# Substitutions in a minibinder directed at ribosomal protein uL10

The target was large ribosomal subunit protein uL10 from Candidatus Marinimicrobia.

Target sequence: MPNTKNIQAVEVLEGKLSKASSAFFTDYMGLNSAELSILRTKFHEAGIEYRVVKNTLMAYTAKKLGFEGLENILQGPTAVALGYSDPTAAARVIKDFLKGVGKVKERPAVKGMIFDGDVYGADKFDVIANLPTKEELLARLLGGLQSPMQSVMSVLQAPMRDLVGVLTSLNESKN

Starting binder sequence: DEAEILEEFRVVIELARRDKKKARREYKKARRKAKRQLRRMKREGASEDLYMLFLLLYAEAVTRFRRAIYS

Backbone model:
Amino acid sequence: MPNTKNIQAVEVLEGKLSKASSAFFTDYMGLNSAELSILRTKFHEAGIEYRVVKNTLMAYTAKKLGFEGLENILQGPTAVALGYSDPTAAARVIKDFLKGVGKVKERPAVKGMIFDGDVYGADKFDVIANLPTKEELLARLLGGLQSPMQSVMSVLQAPMRDLVGVLTSLNESKN
Amino acid sequence: DEAEILEEFRVVIELARRDKKKARREYKKARRKAKRQLRRMKREGASEDLYMLFLLLYAEAVTRFRRAIYS
Repeated sequence: MPNTKNIQAVEVLEGKLSKASSAFFTDYMGLNSAELSILRTKFHEAGIEYRVVKNTLMAYTAKKLGFEGLENILQGPTAVALGYSDPTAAARVIKDFLKGVGKVKERPAVKGMIFDGDVYGADKFDVIANLPTKEELLARLLGGLQSPMQSVMSVLQAPMRDLVGVLTSLNESKN
Repeated sequence: DEAEILEEFRVVIELARRDKKKARREYKKARRKAKRQLRRMKREGASEDLYMLFLLLYAEAVTRFRRAIYS
């Protein structure tokens, strides 16, 4: 794949995937143009970029960015839904579409996804699509607890401090 | 408190951009440790809502780290 068009396509995909908070790889084959238009509109309304990709270019790009295991997921026709803010938004759009317009054809079918920096197969889609928003979870925890927000955040801080500590240690090793 | 942690991530990300290869290696180590802690948290009886909140906060932090070390 080493021609000028492919190099430029990889550079575009690399820029997008490095910024994305989530990516959902879907099989769209079987949807007609009216159904795809509705799907694209729903993604656009949610701020999600939805685009057809060449599997070899996407696999190369993902590996370059440190994602492993996409080669087996990127088989057959593939379109990727790229989220740049809420990492669950694209999953909810797909779930809602499959309950309506896409129900009969069962398309788009999620083949795999990138979420939280890891590659996941289709079996994890329902879990991710059903996550409440951060704001909803905070409201539930505060509404159901006698404890203040500080107790909730204390439980969450250790794993995050480990991540921060890694970057701090790396920076301190430089002069 | 949540905003404070995210601000710490932002500051450290800015400082780490100079040595991306080392940052990638250390990020992978830290990610494995954090994933183990997440599983431990669920195993030790953290509420489902608390577990899901951590997962979303972790995903946000990972996204910010990756933007710094792979861009």

Binding was never measured, and all structures and outcomes described here were computed predictions.

(1) Changing binder tyrosine 70 to histidine left a much stronger predicted binder than the starting design, which served as the first reference. Tyr70, in the third helix, had rested against target Leu65 and Gly66, whereas the smaller, polar histidine lay against target Ser18. The whole binder also shifted: its Arg64 reached target Met160, while in its first helix Ile5 left Met160 and Phe9 left target Leu163 and Val164. The gain may therefore have owed as much to the new placement as to the local contact. This mutant became the reference.

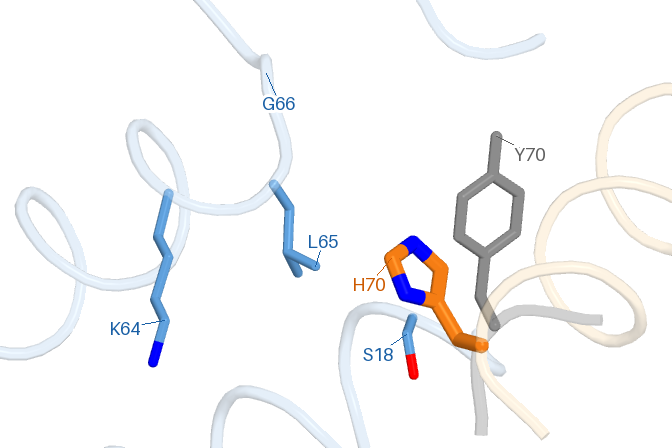
Tyrosine 70 to histidine beside target Ser18, Leu65 and Gly66, with the old side chain in gray, the new in orange and target residues in blue. Only one of the repeated predictions is pictured each time, with dashes for its possible hydrogen bonds; the text follows the consensus of the predictions, so the two can differ.

(2) The tyrosine 58 to phenylalanine mutant was predicted to keep roughly the affinity of the reference. With or without its hydroxyl, this third-helix ring lay against target Asp116, suggesting that the hydroxyl contributed little. Binder Lys35 gained a salt bridge to Asp116 and a hydrogen bond to target Tyr120, but these brought no evident net benefit. The reference was unchanged.

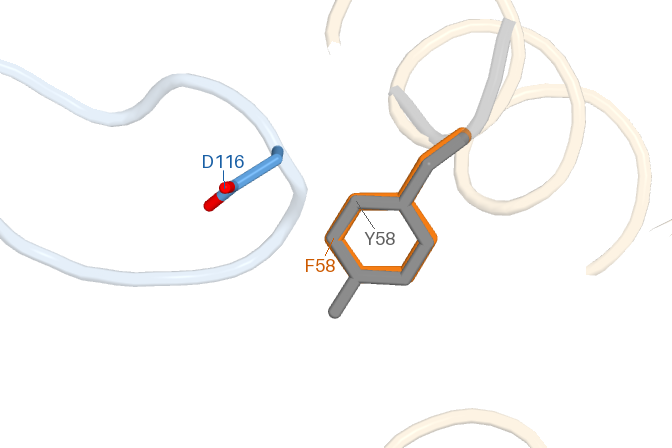
Tyrosine 58 to phenylalanine beside target Asp116.

(3) Leucine 6 to aspartate was combined with valine 62 to histidine, and predicted affinity worsened sharply. Leu6, in the first helix, had only grazed target Val164 and Leu167, while Val62, in the third, had sat against target Asp116. The mutant could not be placed reliably on the target, so its new contacts were unknown. A charge near hydrophobic residues or a bulky ring in the space of a valine could each have been responsible. Neither substitution was kept.

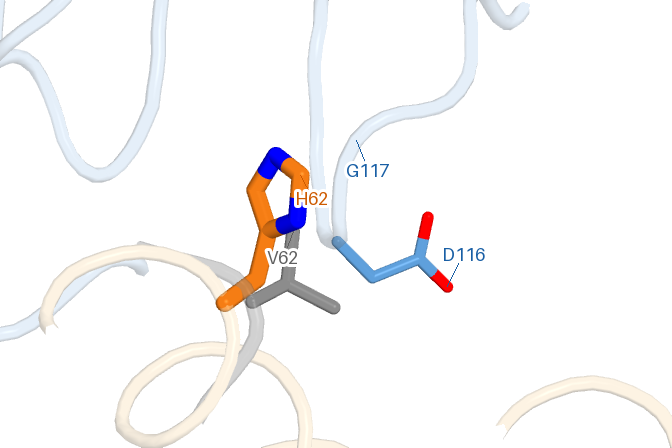
Valine 62 to histidine, overlaid on the reference pose, with target Asp116 and Gly117.

(4) What arginine 67 to asparagine did to modelled binding was reduce it greatly. From the third helix, Arg67 had hydrogen-bonded to the backbone of target Lys19 and Tyr84 and had lain along Lys19. Asparagine merely brushed target Ser18 and Lys19. Although its amide can donate hydrogen bonds, it was probably too short to reach the same backbone groups. Arginine was retained.

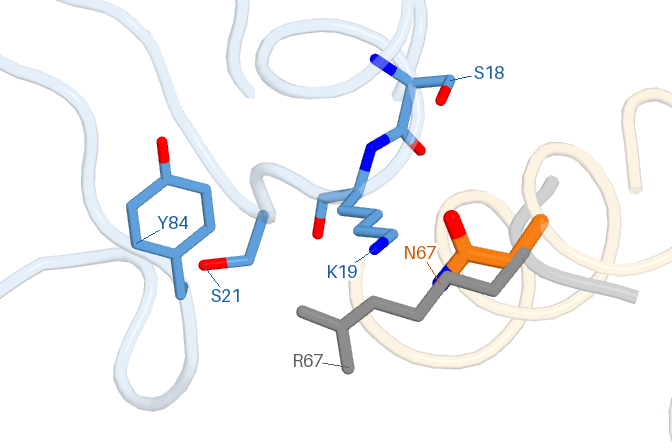
Arginine 67 to asparagine among target Ser18, Lys19, Ser21 and Tyr84.

(5) Tyrosine 58 to methionine, together with arginine 66 to tryptophan, left a far weaker predicted binder. Both positions lay in the third helix, where Tyr58 had contacted target Asp116, and Arg66 had hydrogen-bonded to the backbone of target Leu65 while resting on target Phe67. No dependable arrangement of the complex emerged. A rigid indole may have been unable to reproduce the reach of arginine, although loss of the ring at position 58 could also have mattered. The pair was discarded.

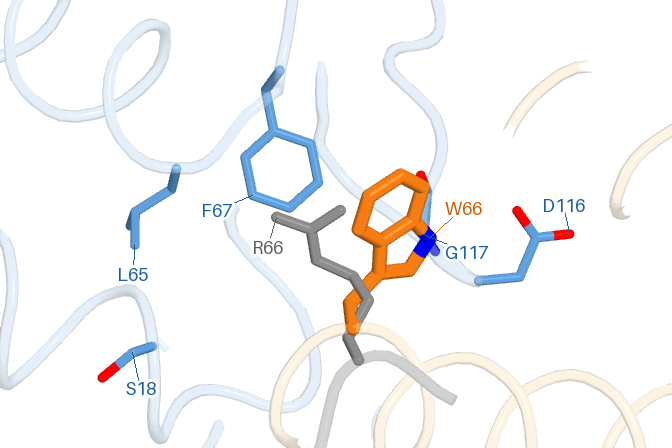
Arginine 66 to tryptophan near target Ser18, Leu65, Phe67 and Asp116.

(6) The mutant carrying arginine 31 to lysine and glutamate 60 to arginine was expected to lose much of the reference's affinity. Arg31, in the second helix, had formed a salt bridge with target Asp118, and Glu60, in the third, another with target Lys134. The mutant's position on the target was uncertain. Lysine preserved the charge at 31, whereas arginine at 60 would have set one positive group against another, making the reversal the likelier cause. The reference stood.

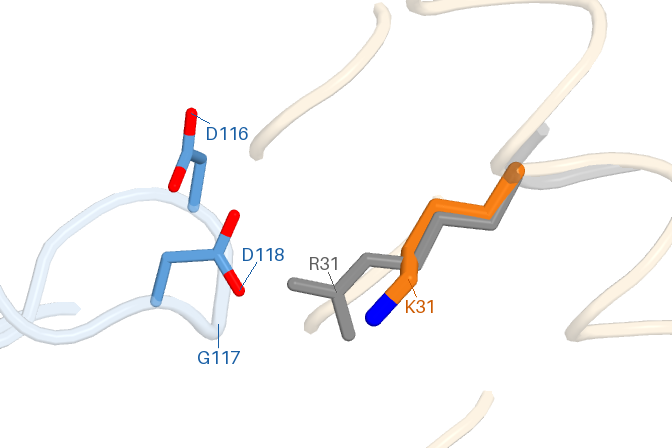
Arginine 31 to lysine, overlaid on the reference pose, with target Asp116, Gly117 and Asp118.

(7) Aspartate 1 was changed to glutamate, and computed affinity worsened. Asp1, in the binder's N-terminal loop, had made only glancing contact with target Asn171, and the longer glutamate found no lasting partner. Binder Arg64 also lost its contact with target Met160. That distant loss may have contributed, but the local contacts offered little explanation. Aspartate was kept.

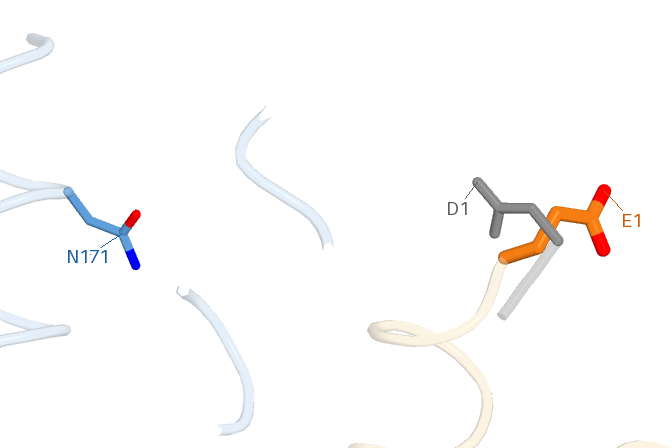
Aspartate 1 to glutamate near target Asn171.

(8) The effect of tyrosine 58 to histidine with alanine 59 to arginine was to reduce predicted binding severely. These third-helix neighbours had both touched target Asp116, and Ala59 had also fitted against target Phe115. No convincing bound structure was obtained. Arginine might in principle pair with Asp116, but a site occupied by a methyl group may have had no room for it. A contribution from the more polar ring at 58 could not be excluded, and both substitutions were dropped.

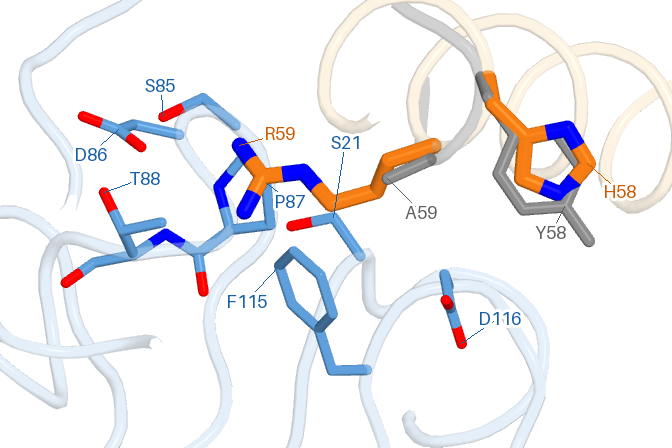
Tyrosine 58 to histidine and alanine 59 to arginine, overlaid on the reference pose, with target Pro87, Thr88, Phe115 and Asp116.

(9) Glutamate 7 to leucine and threonine 63 to leucine together left the binder much weaker in the prediction. Glu7, in the first helix, had scarcely reached target Val164, while Thr63, in the third, had sat against target Ser21. The new contacts could not be assigned with confidence. Leucine may have been too large and nonpolar for the place beside the serine, or removing the glutamate may have been costly. The mutant was set aside.

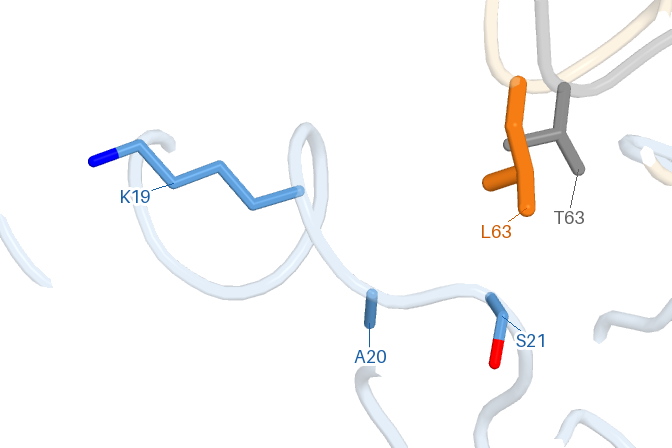
Threonine 63 to leucine beside target Lys19, Ala20 and Ser21.

(10) The mutant combining aspartate 1 to leucine with alanine 59 to leucine was predicted to lose a great deal of affinity. The terminal Asp1 had been marginal to the interface, near target Asn171, whereas Ala59 had directly faced target Phe115 and Asp116. As with mutant 8, enlarging residue 59 coincided with the loss of a well-defined complex, hinting at crowding regardless of charge. Position 1 had already proved sensitive by itself, however, so the cause remained ambiguous. Neither change was carried forward.

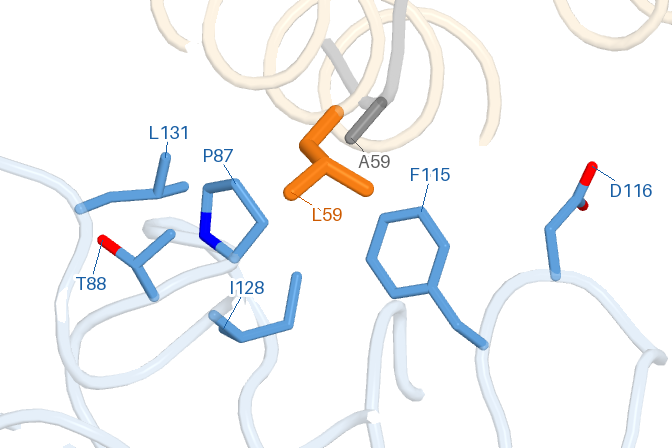
Alanine 59 to leucine among target Pro87, Thr88, Phe115, Asp116 and Leu131.

(11) Aspartate 49 to tyrosine was paired with alanine 59 to tyrosine, and modelled affinity fell steeply. Asp49, early in the third helix, had formed a salt bridge with target Arg140 and lain against target Leu137 and Leu141. No reliable binding orientation was found. Tyrosine could not supply the charge for that bridge, and its ring at 59 would plausibly have crowded target Phe115 and Asp116. Either effect might have sufficed, and the reference remained in place.

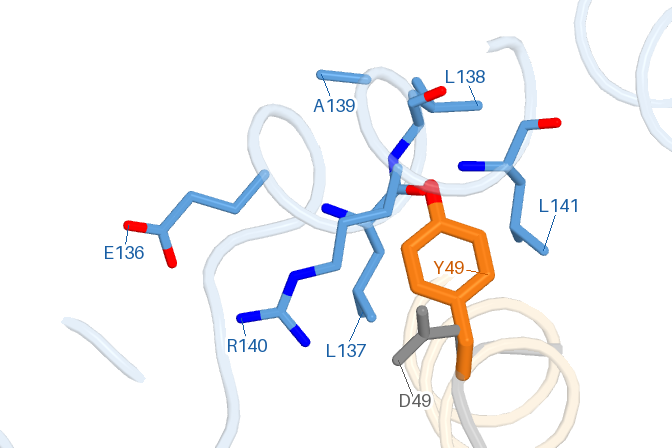
Aspartate 49 to tyrosine, overlaid on the reference pose, with target Leu137, Arg140 and Leu141.

(12) What methionine 52 to asparagine and tyrosine 58 to phenylalanine did to predicted binding was improve it. Met52, in the third helix, had contacted target Leu131, Pro132 and Leu137, and the shorter asparagine kept the leucines but not the proline. Phe58 stayed against target Asp116, and binder Lys35 again engaged Asp116 and target Tyr120. Mutant 2 had shown those Lys35 interactions without benefit, so the difference pointed to Asn52, at least in the presence of Phe58. The contacts did not explain why a polar residue suited this hydrophobic patch. The double mutant became the reference.

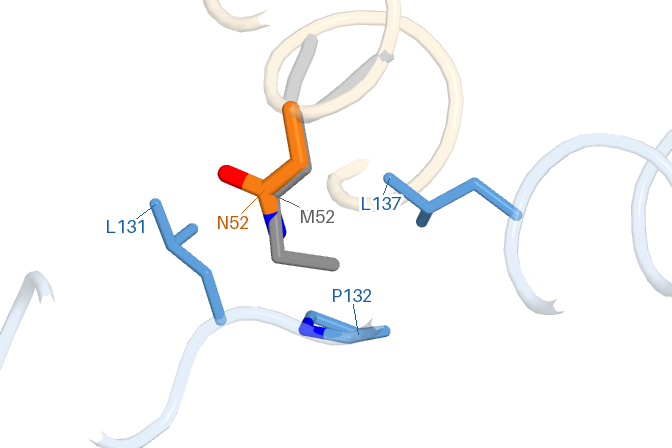
Methionine 52 to asparagine beside target Leu131, Pro132 and Leu137.

(13) Threonine 63 to aspartate left a far weaker predicted binder. Thr63 had rested on target Ser21, and with aspartate there the binder had no trustworthy placement. Burying a carboxylate without a compensating charge was a possible cause. Taken with the leucine of mutant 9, the result suggested that this site favored a small, uncharged side chain. Threonine was retained.

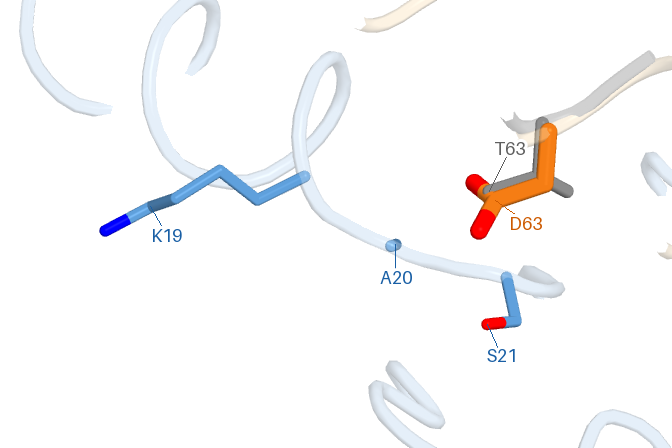
Threonine 63 to aspartate beside target Lys19, Ala20 and Ser21.

(14) The glutamate 7 to isoleucine mutant was expected to lose affinity. Glu7 had only skimmed target Val164, and isoleucine made no persistent contact despite its hydrophobicity. The adjacent binder Leu6 also came away from target Leu167. The substitution may thus have disturbed the seating of the first helix, as leucine might also have done in mutant 9. It was not adopted.

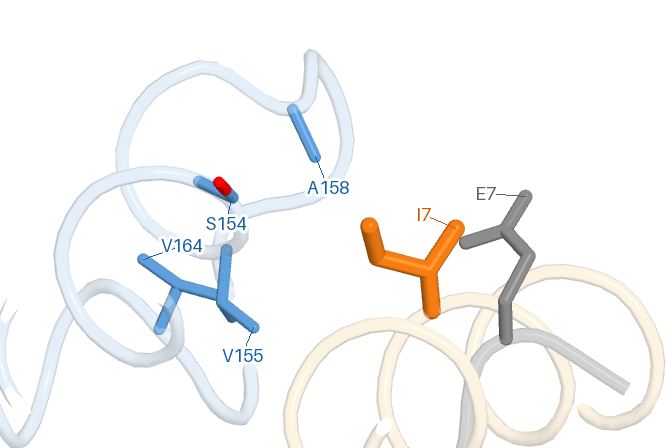
Glutamate 7 to isoleucine with target Ser154, Val155, Ala158 and Val164.

(15) Arginine 31 to lysine was combined with alanine 68 to valine, and computed affinity improved. Arg31 had hydrogen-bonded to the backbone of target Asp116, touched target Gly117 and formed a salt bridge with target Asp118. Lysine kept the bridge and moved the hydrogen bond to the Gly117 backbone. Residue 68, in the third helix, had no stable target contact as either alanine or valine, so any effect there was presumably indirect. Neither substitution could be credited alone, although the tolerance of lysine strengthened the suspicion against Arg60 in mutant 6. Both entered the reference.

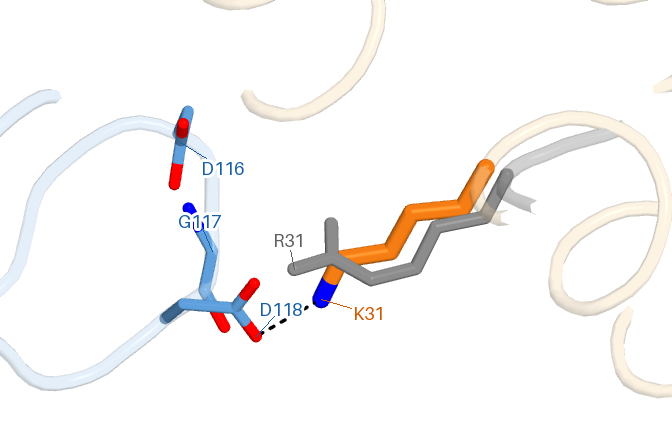
Arginine 31 to lysine beside target Asp116, Gly117 and Asp118.

(16) The effect of leucine 55 to arginine on modelled binding was to reduce it. Leu55, in the third helix, had lain against target Phe115. Arginine exchanged that contact for a salt bridge with target Asp116, and binder Ile13 gained a contact with target Met160. The hydrophobic contact was apparently worth more, perhaps because charged groups must shed water to pair and Asp116 already had a partner in binder Lys35. Leucine was kept.

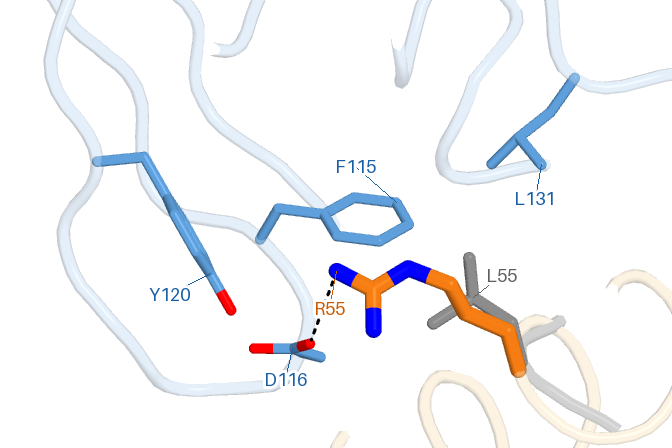
Leucine 55 to arginine among target Phe115, Asp116, Tyr120 and Leu131.

The best design overall was mutant 15, which was predicted to bind far better than the starting design. It carried arginine 31 to lysine, methionine 52 to asparagine, tyrosine 58 to phenylalanine, alanine 68 to valine and tyrosine 70 to histidine.

Final binder sequence: DEAEILEEFRVVIELARRDKKKARREYKKAKRKAKRQLRRMKREGASEDLYNLFLLLFAEAVTRFRRVIHS

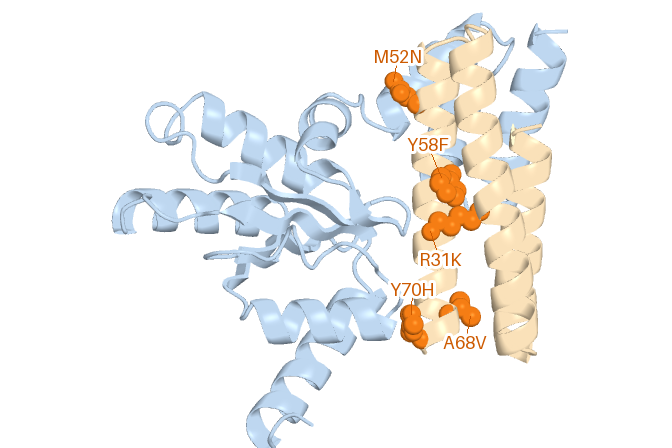
The final complex, with the target in pale blue, the binder in pale orange and side chains differing from the start as orange spheres.

The predictions favored an interface carried mainly by the binder's third helix. Its hydrophobic contacts included Leu53 on target Leu137, Leu138 and Leu141, Leu55 on target Phe115, and Leu57 on target Leu163 and Leu167, though of these only position 55 was varied. Around them lay complementary charges: acidic binder residues at 49 and 60 for target Arg140 and Lys134, and basic ones at 31 and 35 for the target loop bearing Asp116 and Asp118. Long arginines at binder positions 66 and 67 reached the target backbone, with the clearest evidence at 67. Histidine was strongly preferred to tyrosine at 70, and asparagine was favored at 52 alongside phenylalanine at 58.

The predictions disfavored shortening binder Arg67, introducing arginine at 55 or aspartate at 63, and treating the peripheral Asp1 and Glu7 as free to change. On the less direct evidence of double mutants, they also favored avoiding a charge reversal at 60 and keeping small, uncharged side chains at 59, 62 and 63, where the helix lay against target Phe115, Asp116 and Ser21.